The target was an Lrp/AsnC family transcriptional regulator from Nitrososphaerota, possibly just one domain of it.

Target sequence: MSMVNAYVLICCDLAASEKVVEELEKIDGVQEVSPVSGVYDIIVQISASTEDELKSIYMEIRKMKKVLTTITLIVSKTL

Starting nanobody, numbered sequentially along the chain: EVQLVESGGGLVQPGGSLRLSCAASGFTSDAIMMSWVRQAPGKGLEWVSYIEIDGGDTNYADSVKGRFTISRDNSKNTLYLQMNSLRAEDTASYYCARESITYMGPDVWGQGTLVTVSS

Computed backbone of the complex, before any changes:
Amino acid sequence: MSMVNAYVLICCDLAASEKVVEELEKIDGVQEVSPVSGVYDIIVQISASTEDELKSIYMEIRKMKKVLTTITLIVSKTL
Amino acid sequence: EVQLVESGGGLVQPGGSLRLSCAASGFTSDAIMMSWVRQAPGKGLEWVSYIEIDGGDTNYADSVKGRFTISRDNSKNTLYLQMNSLRAEDTASYYCARESITYMGPDVWGQGTLVTVSS
């Protein structure tokens, strides 16, 4: 049975990105964390066995104090 | 269908104040946040502020902290952004957005209201 995967693009406070990366790496279900350039500051790969678990990981990320907004791209199984 | 309509934009001098409103119509139980986002002419999107639907906790971008205040009214159908001590760099189209757990992100956007800060 394959995992459910998504990428979360994160905007955070400008000075906080290193700390946000460190905190993201501690979250169960976070696979990769990369600082990026552009409109967003961080891209995160998240993985879970169910969509409900994926949403739970997402909520933990979304409620981090230094995270201002996110956008989520769910990996499609049909390509 | 949920719709968001912004209003209150206009021309204002530096140091002035303006209050933006965002009227929501429709309802779904999966909403988690409401936010203000702005786009300066020729620039990308900049998230300004959000308010959590549950509990009412707020957050602000450093660029507006102490000058802008996000709030919701008692009906929870209207979002506000009080903007004080306005600067030229606050010139932008201001968009209201709703975030849902279903989409894990913004799922409804308004059409925007223009704020011009000019001396």

All structures and changes in binding reported here were predicted, and none was measured.

The first variant changed binder tyrosine 50 to glutamine and asparagine 59 to proline, both in CDR2. Tyr50 had rested against target Arg62 and Leu68, and Asn59 had hydrogen-bonded to the backbone of target Lys65. Computationally, the variant bound less favorably than the starting design. Gln50 hydrogen-bonded to Arg62 and the Leu68 backbone, while Pro59 only grazed Leu68. The new bonds perhaps failed to repay the loss of the aromatic ring and the Lys65 bond.

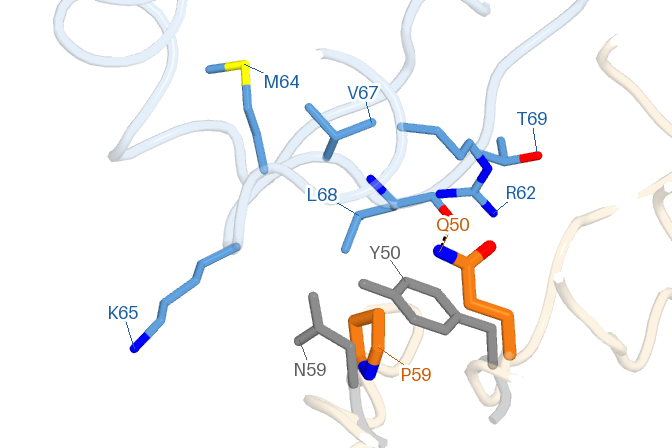
Tyrosine 50 to glutamine and asparagine 59 to proline near target Arg62, Lys65 and Leu68, with old side chains gray, new ones orange and target residues blue. These views use one predicted model apiece and draw its polar contacts as dashes; the description keeps to bonds found in a majority of the models.

The starting design remained the working design and next received isoleucine 32 to valine and methionine 33 to phenylalanine in CDR1, with methionine 104 to leucine in CDR3. Ile32 had touched target Met59, and Met33 target Arg62. Met104 had lain against target Lys55, Tyr58, Thr72 and Ile74, its backbone bonded to Tyr58 and Thr72. Predicted affinity went down. Val32 kept Met59, Phe33 added Met59 and Lys63, and Leu104 added Leu54. However, the Tyr58 bond disappeared and binder Tyr50 left Leu68, suggesting broader contact but a poorer fit.

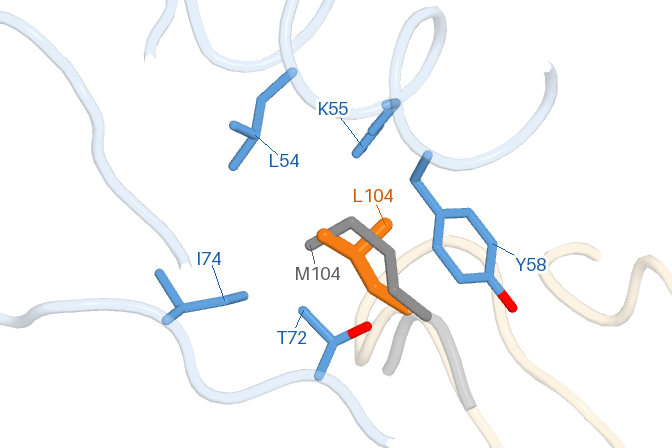
Methionine 104 to leucine among target Leu54, Lys55, Tyr58, Thr72 and Ile74.

Methionine 33 to phenylalanine and methionine 104 to leucine were then tried alone, again replacing the contacts with target Arg62 and the patch around target Tyr58. The prediction was that this pair would compromise binding. Phe33 reached Met59, which binder Ile32 no longer touched, and Leu104 kept its backbone bonds but left Lys55. Salt bridges gained elsewhere did not compensate. The flexible methionines may have fitted better than their stiffer replacements.

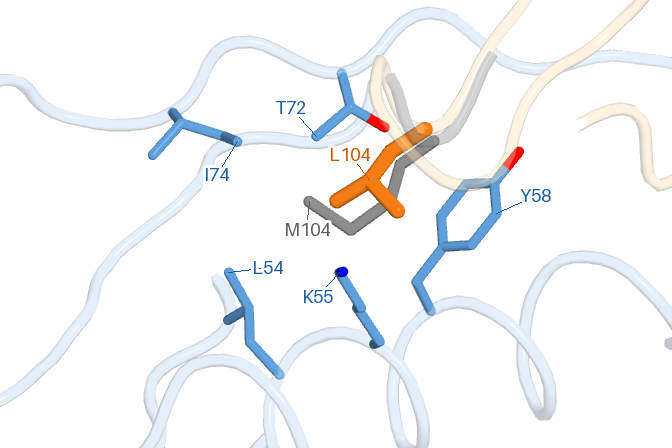
Methionine 104 to leucine beside target Lys55, Tyr58, Thr72 and Ile74.

Another variant combined tyrosine 50 to leucine, asparagine 59 to tyrosine and, in CDR3, glutamate 99 to asparagine. Tyr50 and Asn59 had engaged target Arg62, Leu68 and Lys65, while Glu99 had formed a salt bridge with Arg62 and a hydrogen bond with target Thr69. Relative to the working design, modelled binding deteriorated sharply. The binder could not be placed reliably. Losing the charge opposite Arg62 was one plausible cause among the three changes.

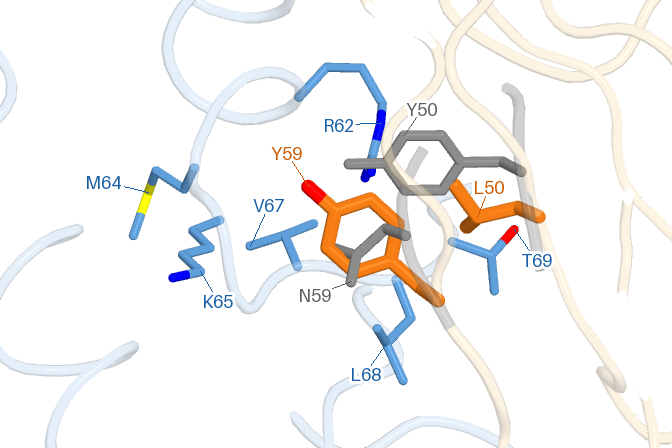
Tyrosine 50 to leucine and asparagine 59 to tyrosine near target Arg62, Lys65 and Leu68.

Tyrosine 50 to isoleucine was joined by glycine 105 to phenylalanine and proline 106 to alanine in CDR3. Tyr50 had covered target Arg62 and Leu68, the Gly105 backbone had bonded to target Tyr58, and Pro106 had brushed target Thr70. Put simply, the binder was predicted to stick less tightly. It shifted, bringing Ile50 onto Lys63 and the Phe105 backbone to Thr72, while Ala106 made little contact. New framework contacts apparently did not offset the lost bonds to Tyr58 and Lys65.

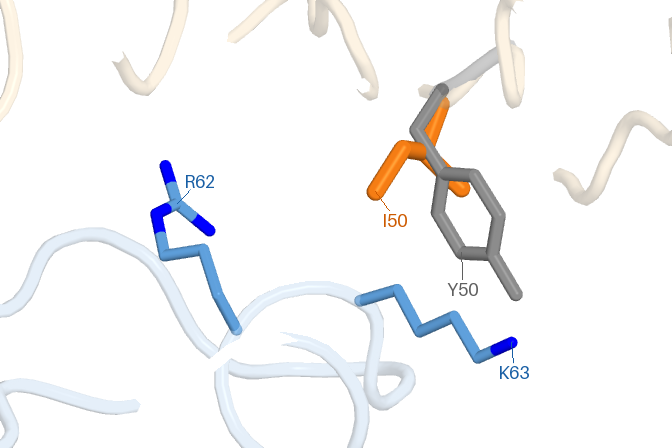
Tyrosine 50 to isoleucine near target Arg62 and Lys63, with the old binder laid onto the new pose.

Tyrosine 50 to glutamate and glycine 105 to serine replaced the same ring against target Arg62 and Leu68 and the residue bonded to target Tyr58. By computation, this variant bound far less favorably than the working design. In a shifted pose, Glu50 scarcely reached Arg62, Ser105 had no lasting contact, and binder Asn59 lost its Lys65 bond. An acid near an arginine seemed of little use without the geometry for a salt bridge.

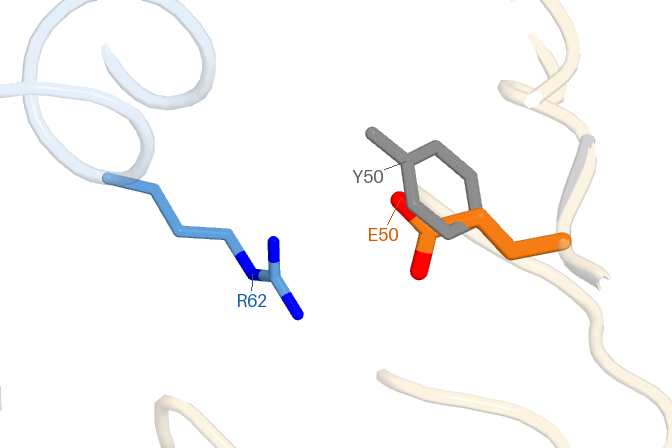
Tyrosine 50 to glutamate near target Arg62, with the old binder laid onto the new pose.

Next came tyrosine 50 to methionine, glycine 105 to serine and proline 106 to leucine. The originals had met target Arg62 and Leu68, Tyr58 and, faintly, Thr70, respectively. The affinity prediction was lower. Met50 only skimmed Arg62, Ser105 skimmed Tyr58 and Thr72, and Leu106 skimmed Thr69. Although binder Glu99 gained a bond to Tyr58, trading firm contacts for glancing ones probably cost more.

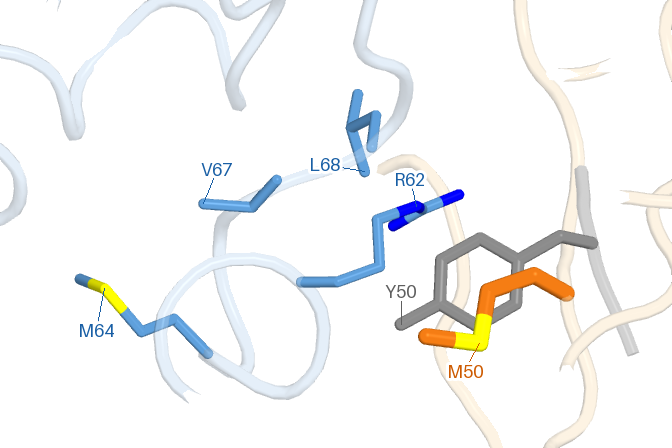
Tyrosine 50 to methionine near target Arg62 and Leu68.

In CDR3, isoleucine 101 to aspartate was paired with threonine 102 to tryptophan. Ile101 had sat against Lys55, Tyr58 and Met59 on a target helix, and Thr102 had just reached Lys55. These mutations were expected to impair binding severely. No dependable pose emerged. A carboxylate would be costly to bury against tyrosine and methionine, though the bulky tryptophan could also have interfered.

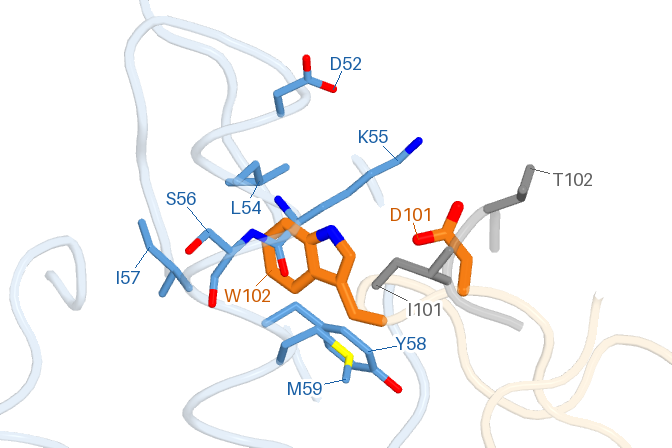
Isoleucine 101 to aspartate and threonine 102 to tryptophan near target Lys55, Tyr58 and Met59, with the variant laid onto the earlier pose.

Isoleucine 101 to leucine and methionine 104 to leucine altered two residues that had both leaned on target Lys55 and Tyr58. Against the working design, predicted binding declined. Leu104 preserved the methionine's contacts, whereas Leu101 kept Lys55 and Met59 but lost Tyr58. Side-chain shape therefore seemed to matter here as well as hydrophobicity.

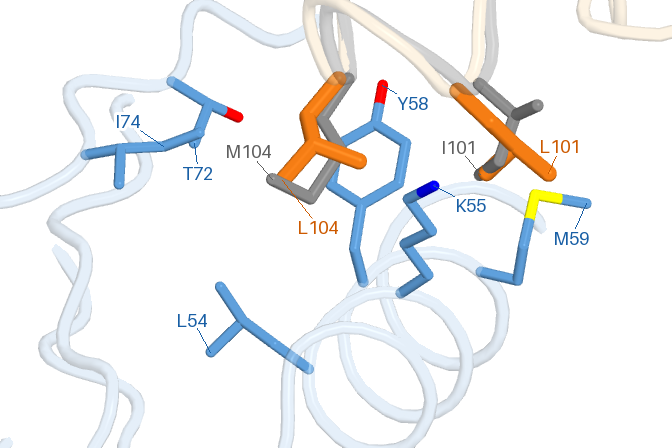
Isoleucine 101 to leucine and methionine 104 to leucine around target Lys55, Tyr58 and Met59.

The following variant carried serine 100 to aspartate and methionine 104 to phenylalanine. Ser100, in CDR3, had made no consistent contact, while Met104 had spanned target Lys55, Tyr58, Thr72 and Ile74. In short, the modelled binder held on much less tightly. Asp100 found no partner, and Phe104 retained the old contacts and added Leu54. The contacts did not explain so large a drop.

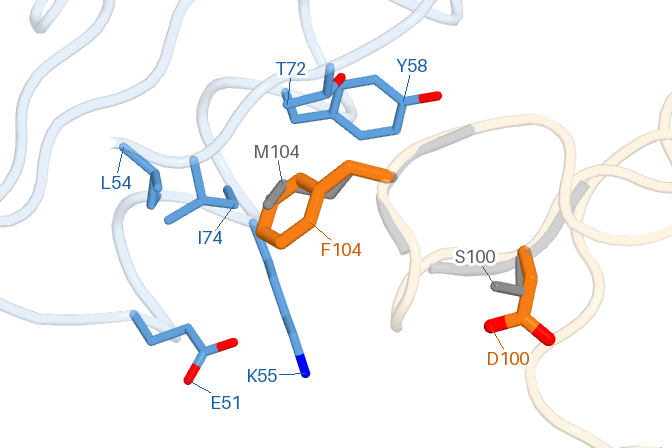
Serine 100 to aspartate and methionine 104 to phenylalanine near target Leu54, Lys55, Tyr58 and Ile74.

Tyrosine 50 to glutamate was then combined with isoleucine 101 to tyrosine. The former residue had touched target Arg62 and Leu68, the latter target Lys55, Tyr58 and Met59. Computed binding compared very unfavorably with the working design. The variant had no trustworthy placement. Tyrosine may have been too large at 101, but Glu50 had already accompanied a steep predicted loss, so the cause stayed uncertain.

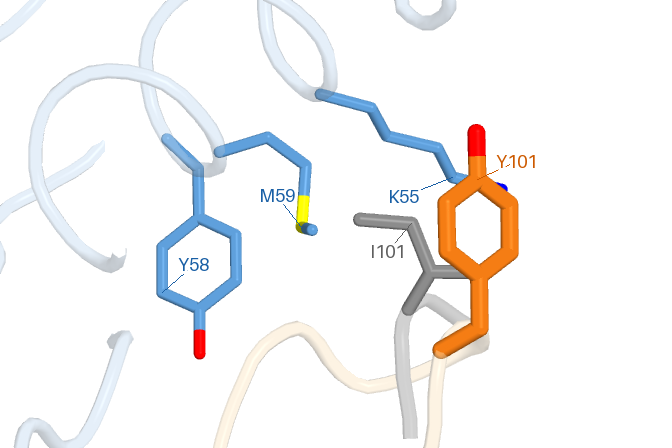
Isoleucine 101 to tyrosine beside target Lys55, Tyr58 and Met59.

Tyrosine 103 to serine, methionine 104 to alanine and glycine 105 to proline rewrote consecutive CDR3 positions. Tyr103 had grazed target Thr72, Met104 had filled the patch from target Lys55 to Ile74, and Gly105 had bonded to Tyr58. Predicted affinity fell steeply. The complex could not be modelled with confidence. Alanine removed most of a well-packed side chain, and proline restricts the backbone and lacks an amide hydrogen, so either could have been responsible.

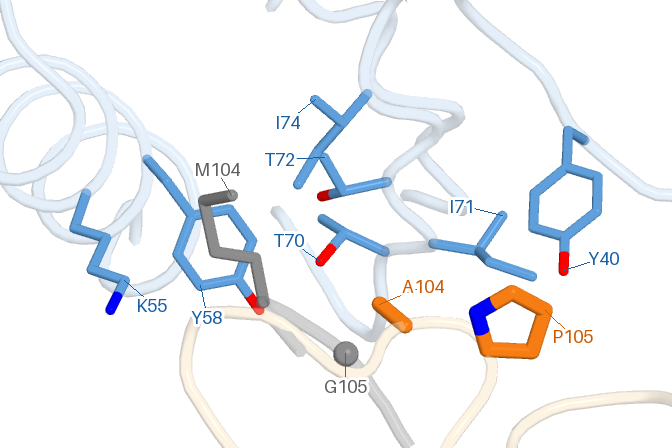
Methionine 104 to alanine and glycine 105 to proline near target Tyr58, Thr72 and Ile74, with the variant laid onto the earlier pose.

Glutamate 99 to aspartate came with glycine 105 to arginine and proline 106 to serine. Glu99 had engaged target Arg62 and Thr69, Gly105 had bonded to Tyr58, and Pro106 had hardly met Thr70. The prediction was that these mutations would improve binding, and the variant became the working design. Asp99 kept the Arg62 salt bridge and bonded to Tyr58, while Arg105 retained the backbone bond and touched Ile71. Ser106 hydrogen-bonded to Thr69 and paired backbone to backbone with Thr70. The pose shifted, moving binder Tyr50 off Arg62 and Leu68 and bringing framework Val37 onto Leu68. Replacing proline probably let CDR3 pair with the target strand, although no mutation was tested separately.

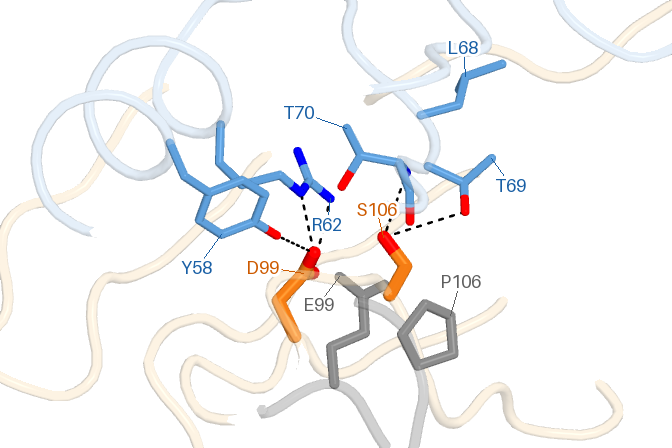
Proline 106 to serine and glutamate 99 to aspartate with target Tyr58, Arg62, Thr69 and Thr70.

This design received aspartate 99 to methionine and serine 100 to methionine. Asp99 had held target Arg62 and Tyr58, and Ser100 had lightly touched Tyr58. Relative to the working design, modelled binding worsened greatly. The binder adopted a different pose, with Met99 on target Tyr7 and Leu73 and Met100 brushing Leu73. Removing the acid had likely released an anchor to the original site.

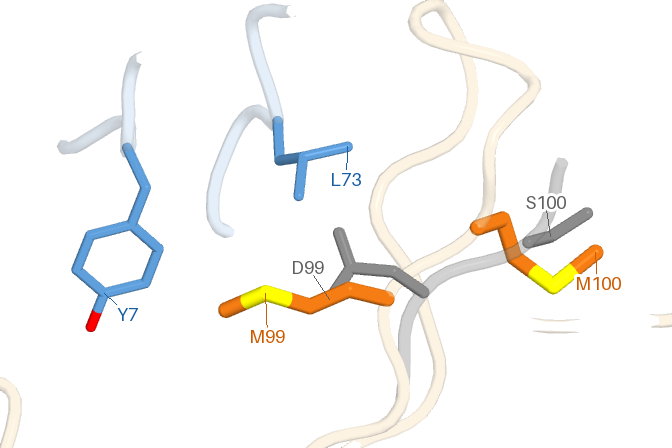
Aspartate 99 to methionine and serine 100 to methionine near target Tyr7 and Leu73, with the old binder laid onto the new pose.

Another variant combined aspartate 99 to glutamate, methionine 104 to phenylalanine and arginine 105 to alanine. Asp99 had bridged to target Arg62, Met104 had touched target Leu54, Lys55, Tyr58, Thr72 and Ile74, and Arg105 had met Tyr58 and Ile71. Put plainly, the binder was predicted to stick far less tightly. No reliable pose was obtained. Glutamate had been tolerated in the starting design, which cast more suspicion on the other mutations, though its length might not have suited the shifted pose.

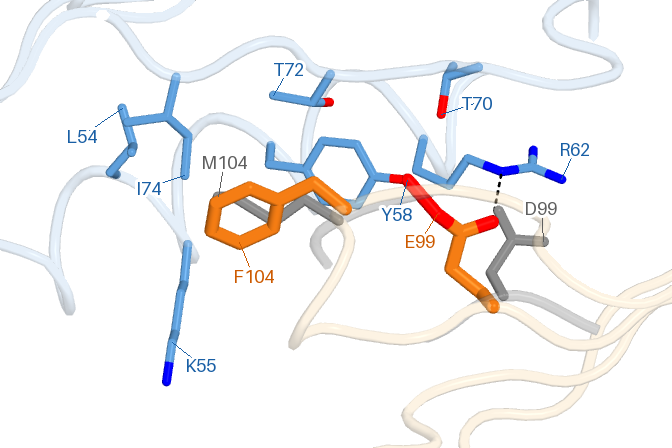
Aspartate 99 to glutamate and methionine 104 to phenylalanine near target Leu54, Tyr58, Arg62 and Thr72.

Isoleucine 32 to leucine was paired with serine 106 to threonine. Ile32 had rested on target Tyr58 and Met59, and Ser106 had bonded to target Thr69 and Thr70. Computationally, this variant bound more favorably than the working design, and replaced it. Leu32 extended its reach to Arg62 and Thr106 kept the serine's bonds, while binder Met33 lost a contact with Lys63. Fuller packing on the helix, or threonine's preference for an extended backbone, could have accounted for the gain.

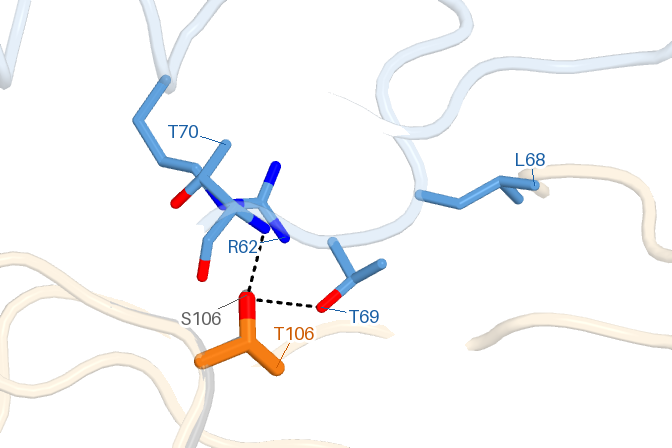
Serine 106 to threonine beside target Thr69 and Thr70.

Methionine 104 to phenylalanine and threonine 106 to proline changed residues whose backbones had paired with target Thr72 and Thr70, respectively. The affinity prediction dropped far below that of the working design. The binder's position was left uncertain. Proline offers neither a hydroxyl nor an amide hydrogen and probably disrupted the strand pairing, while Phe104 had appeared only in variants with large predicted losses.

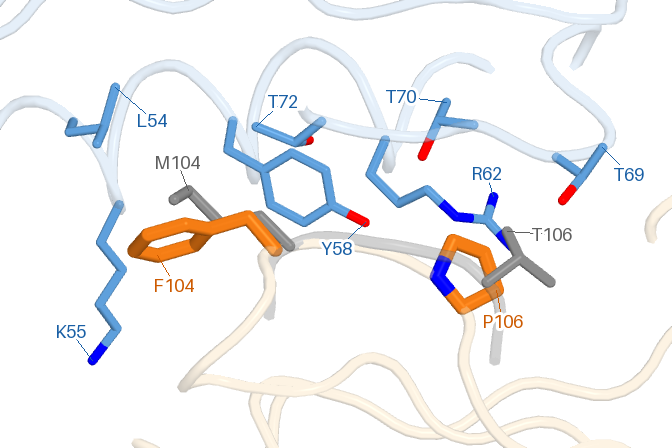
Methionine 104 to phenylalanine and threonine 106 to proline near target Tyr58, Thr69, Thr70 and Thr72.

Methionine 104 to threonine and threonine 106 to leucine replaced the side chain lying among target Leu54, Tyr58 and Ile74 and the one bonded to target Thr69. This pair was expected to compromise binding badly. Again no convincing complex formed. Threonine was probably too short and polar for the hydrophobic patch, and leucine could not supply the hydroxyl at 106.

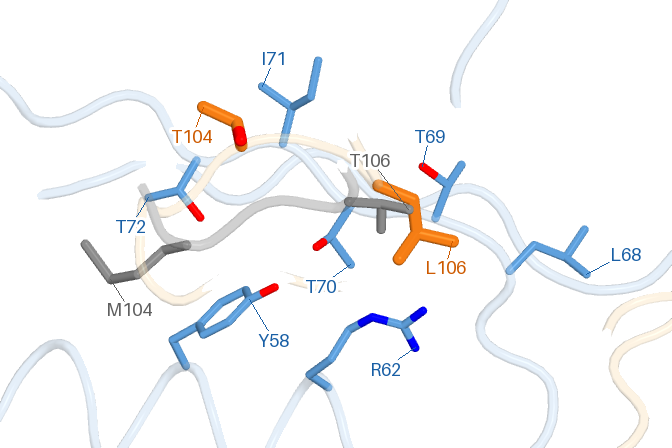
Methionine 104 to threonine and threonine 106 to leucine near target Tyr58, Thr69 and Thr72, with the variant laid onto the earlier pose.

The best design overall carried isoleucine 32 to leucine, glutamate 99 to aspartate, glycine 105 to arginine and proline 106 to threonine. It was predicted to bind far better than the start, with a confidently modelled interface.

Final sequence: EVQLVESGGGLVQPGGSLRLSCAASGFTSDALMMSWVRQAPGKGLEWVSYIEIDGGDTNYADSVKGRFTISRDNSKNTLYLQMNSLRAEDTASYYCARDSITYMRTDVWGQGTLVTVSS

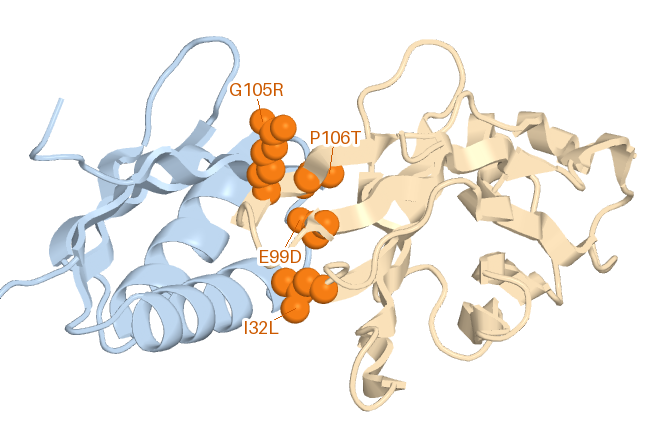
The whole final complex, with the target pale blue, the binder pale orange and side chains that differ from the start as orange spheres.

The predictions favored a binder whose CDR3 gripped both the target helix bearing Tyr58 and Arg62 and the strand from Thr69 to Thr72. That meant an acid at binder position 99, best seen as aspartate, opposite Arg62, and isoleucine at 101 against Lys55 and Met59. It also meant a flexible methionine at 104 among Leu54, Tyr58 and Ile74, and a small hydroxyl residue at 106, bonded to Thr69 with its backbone paired to Thr70. Arg105 contributed a backbone bond to Tyr58, with no evidence that its charge mattered.

Around this core, the favored design had Leu32 on the helix, Met33 on target Arg62, framework Val37 and Leu45 on target Leu68, and Trp47 against target Lys65 and Lys66. Binder Tyr50 and Glu52 met target Lys63, and binder Asp62 paired with target Lys65.

The predictions argued against removing the acid at 99, putting charge or bulk at 101, replacing Tyr50 or Met104, or having proline at 105 or 106. Because every variant carried several mutations, these preferences were inferred from combinations and not established one position at a time.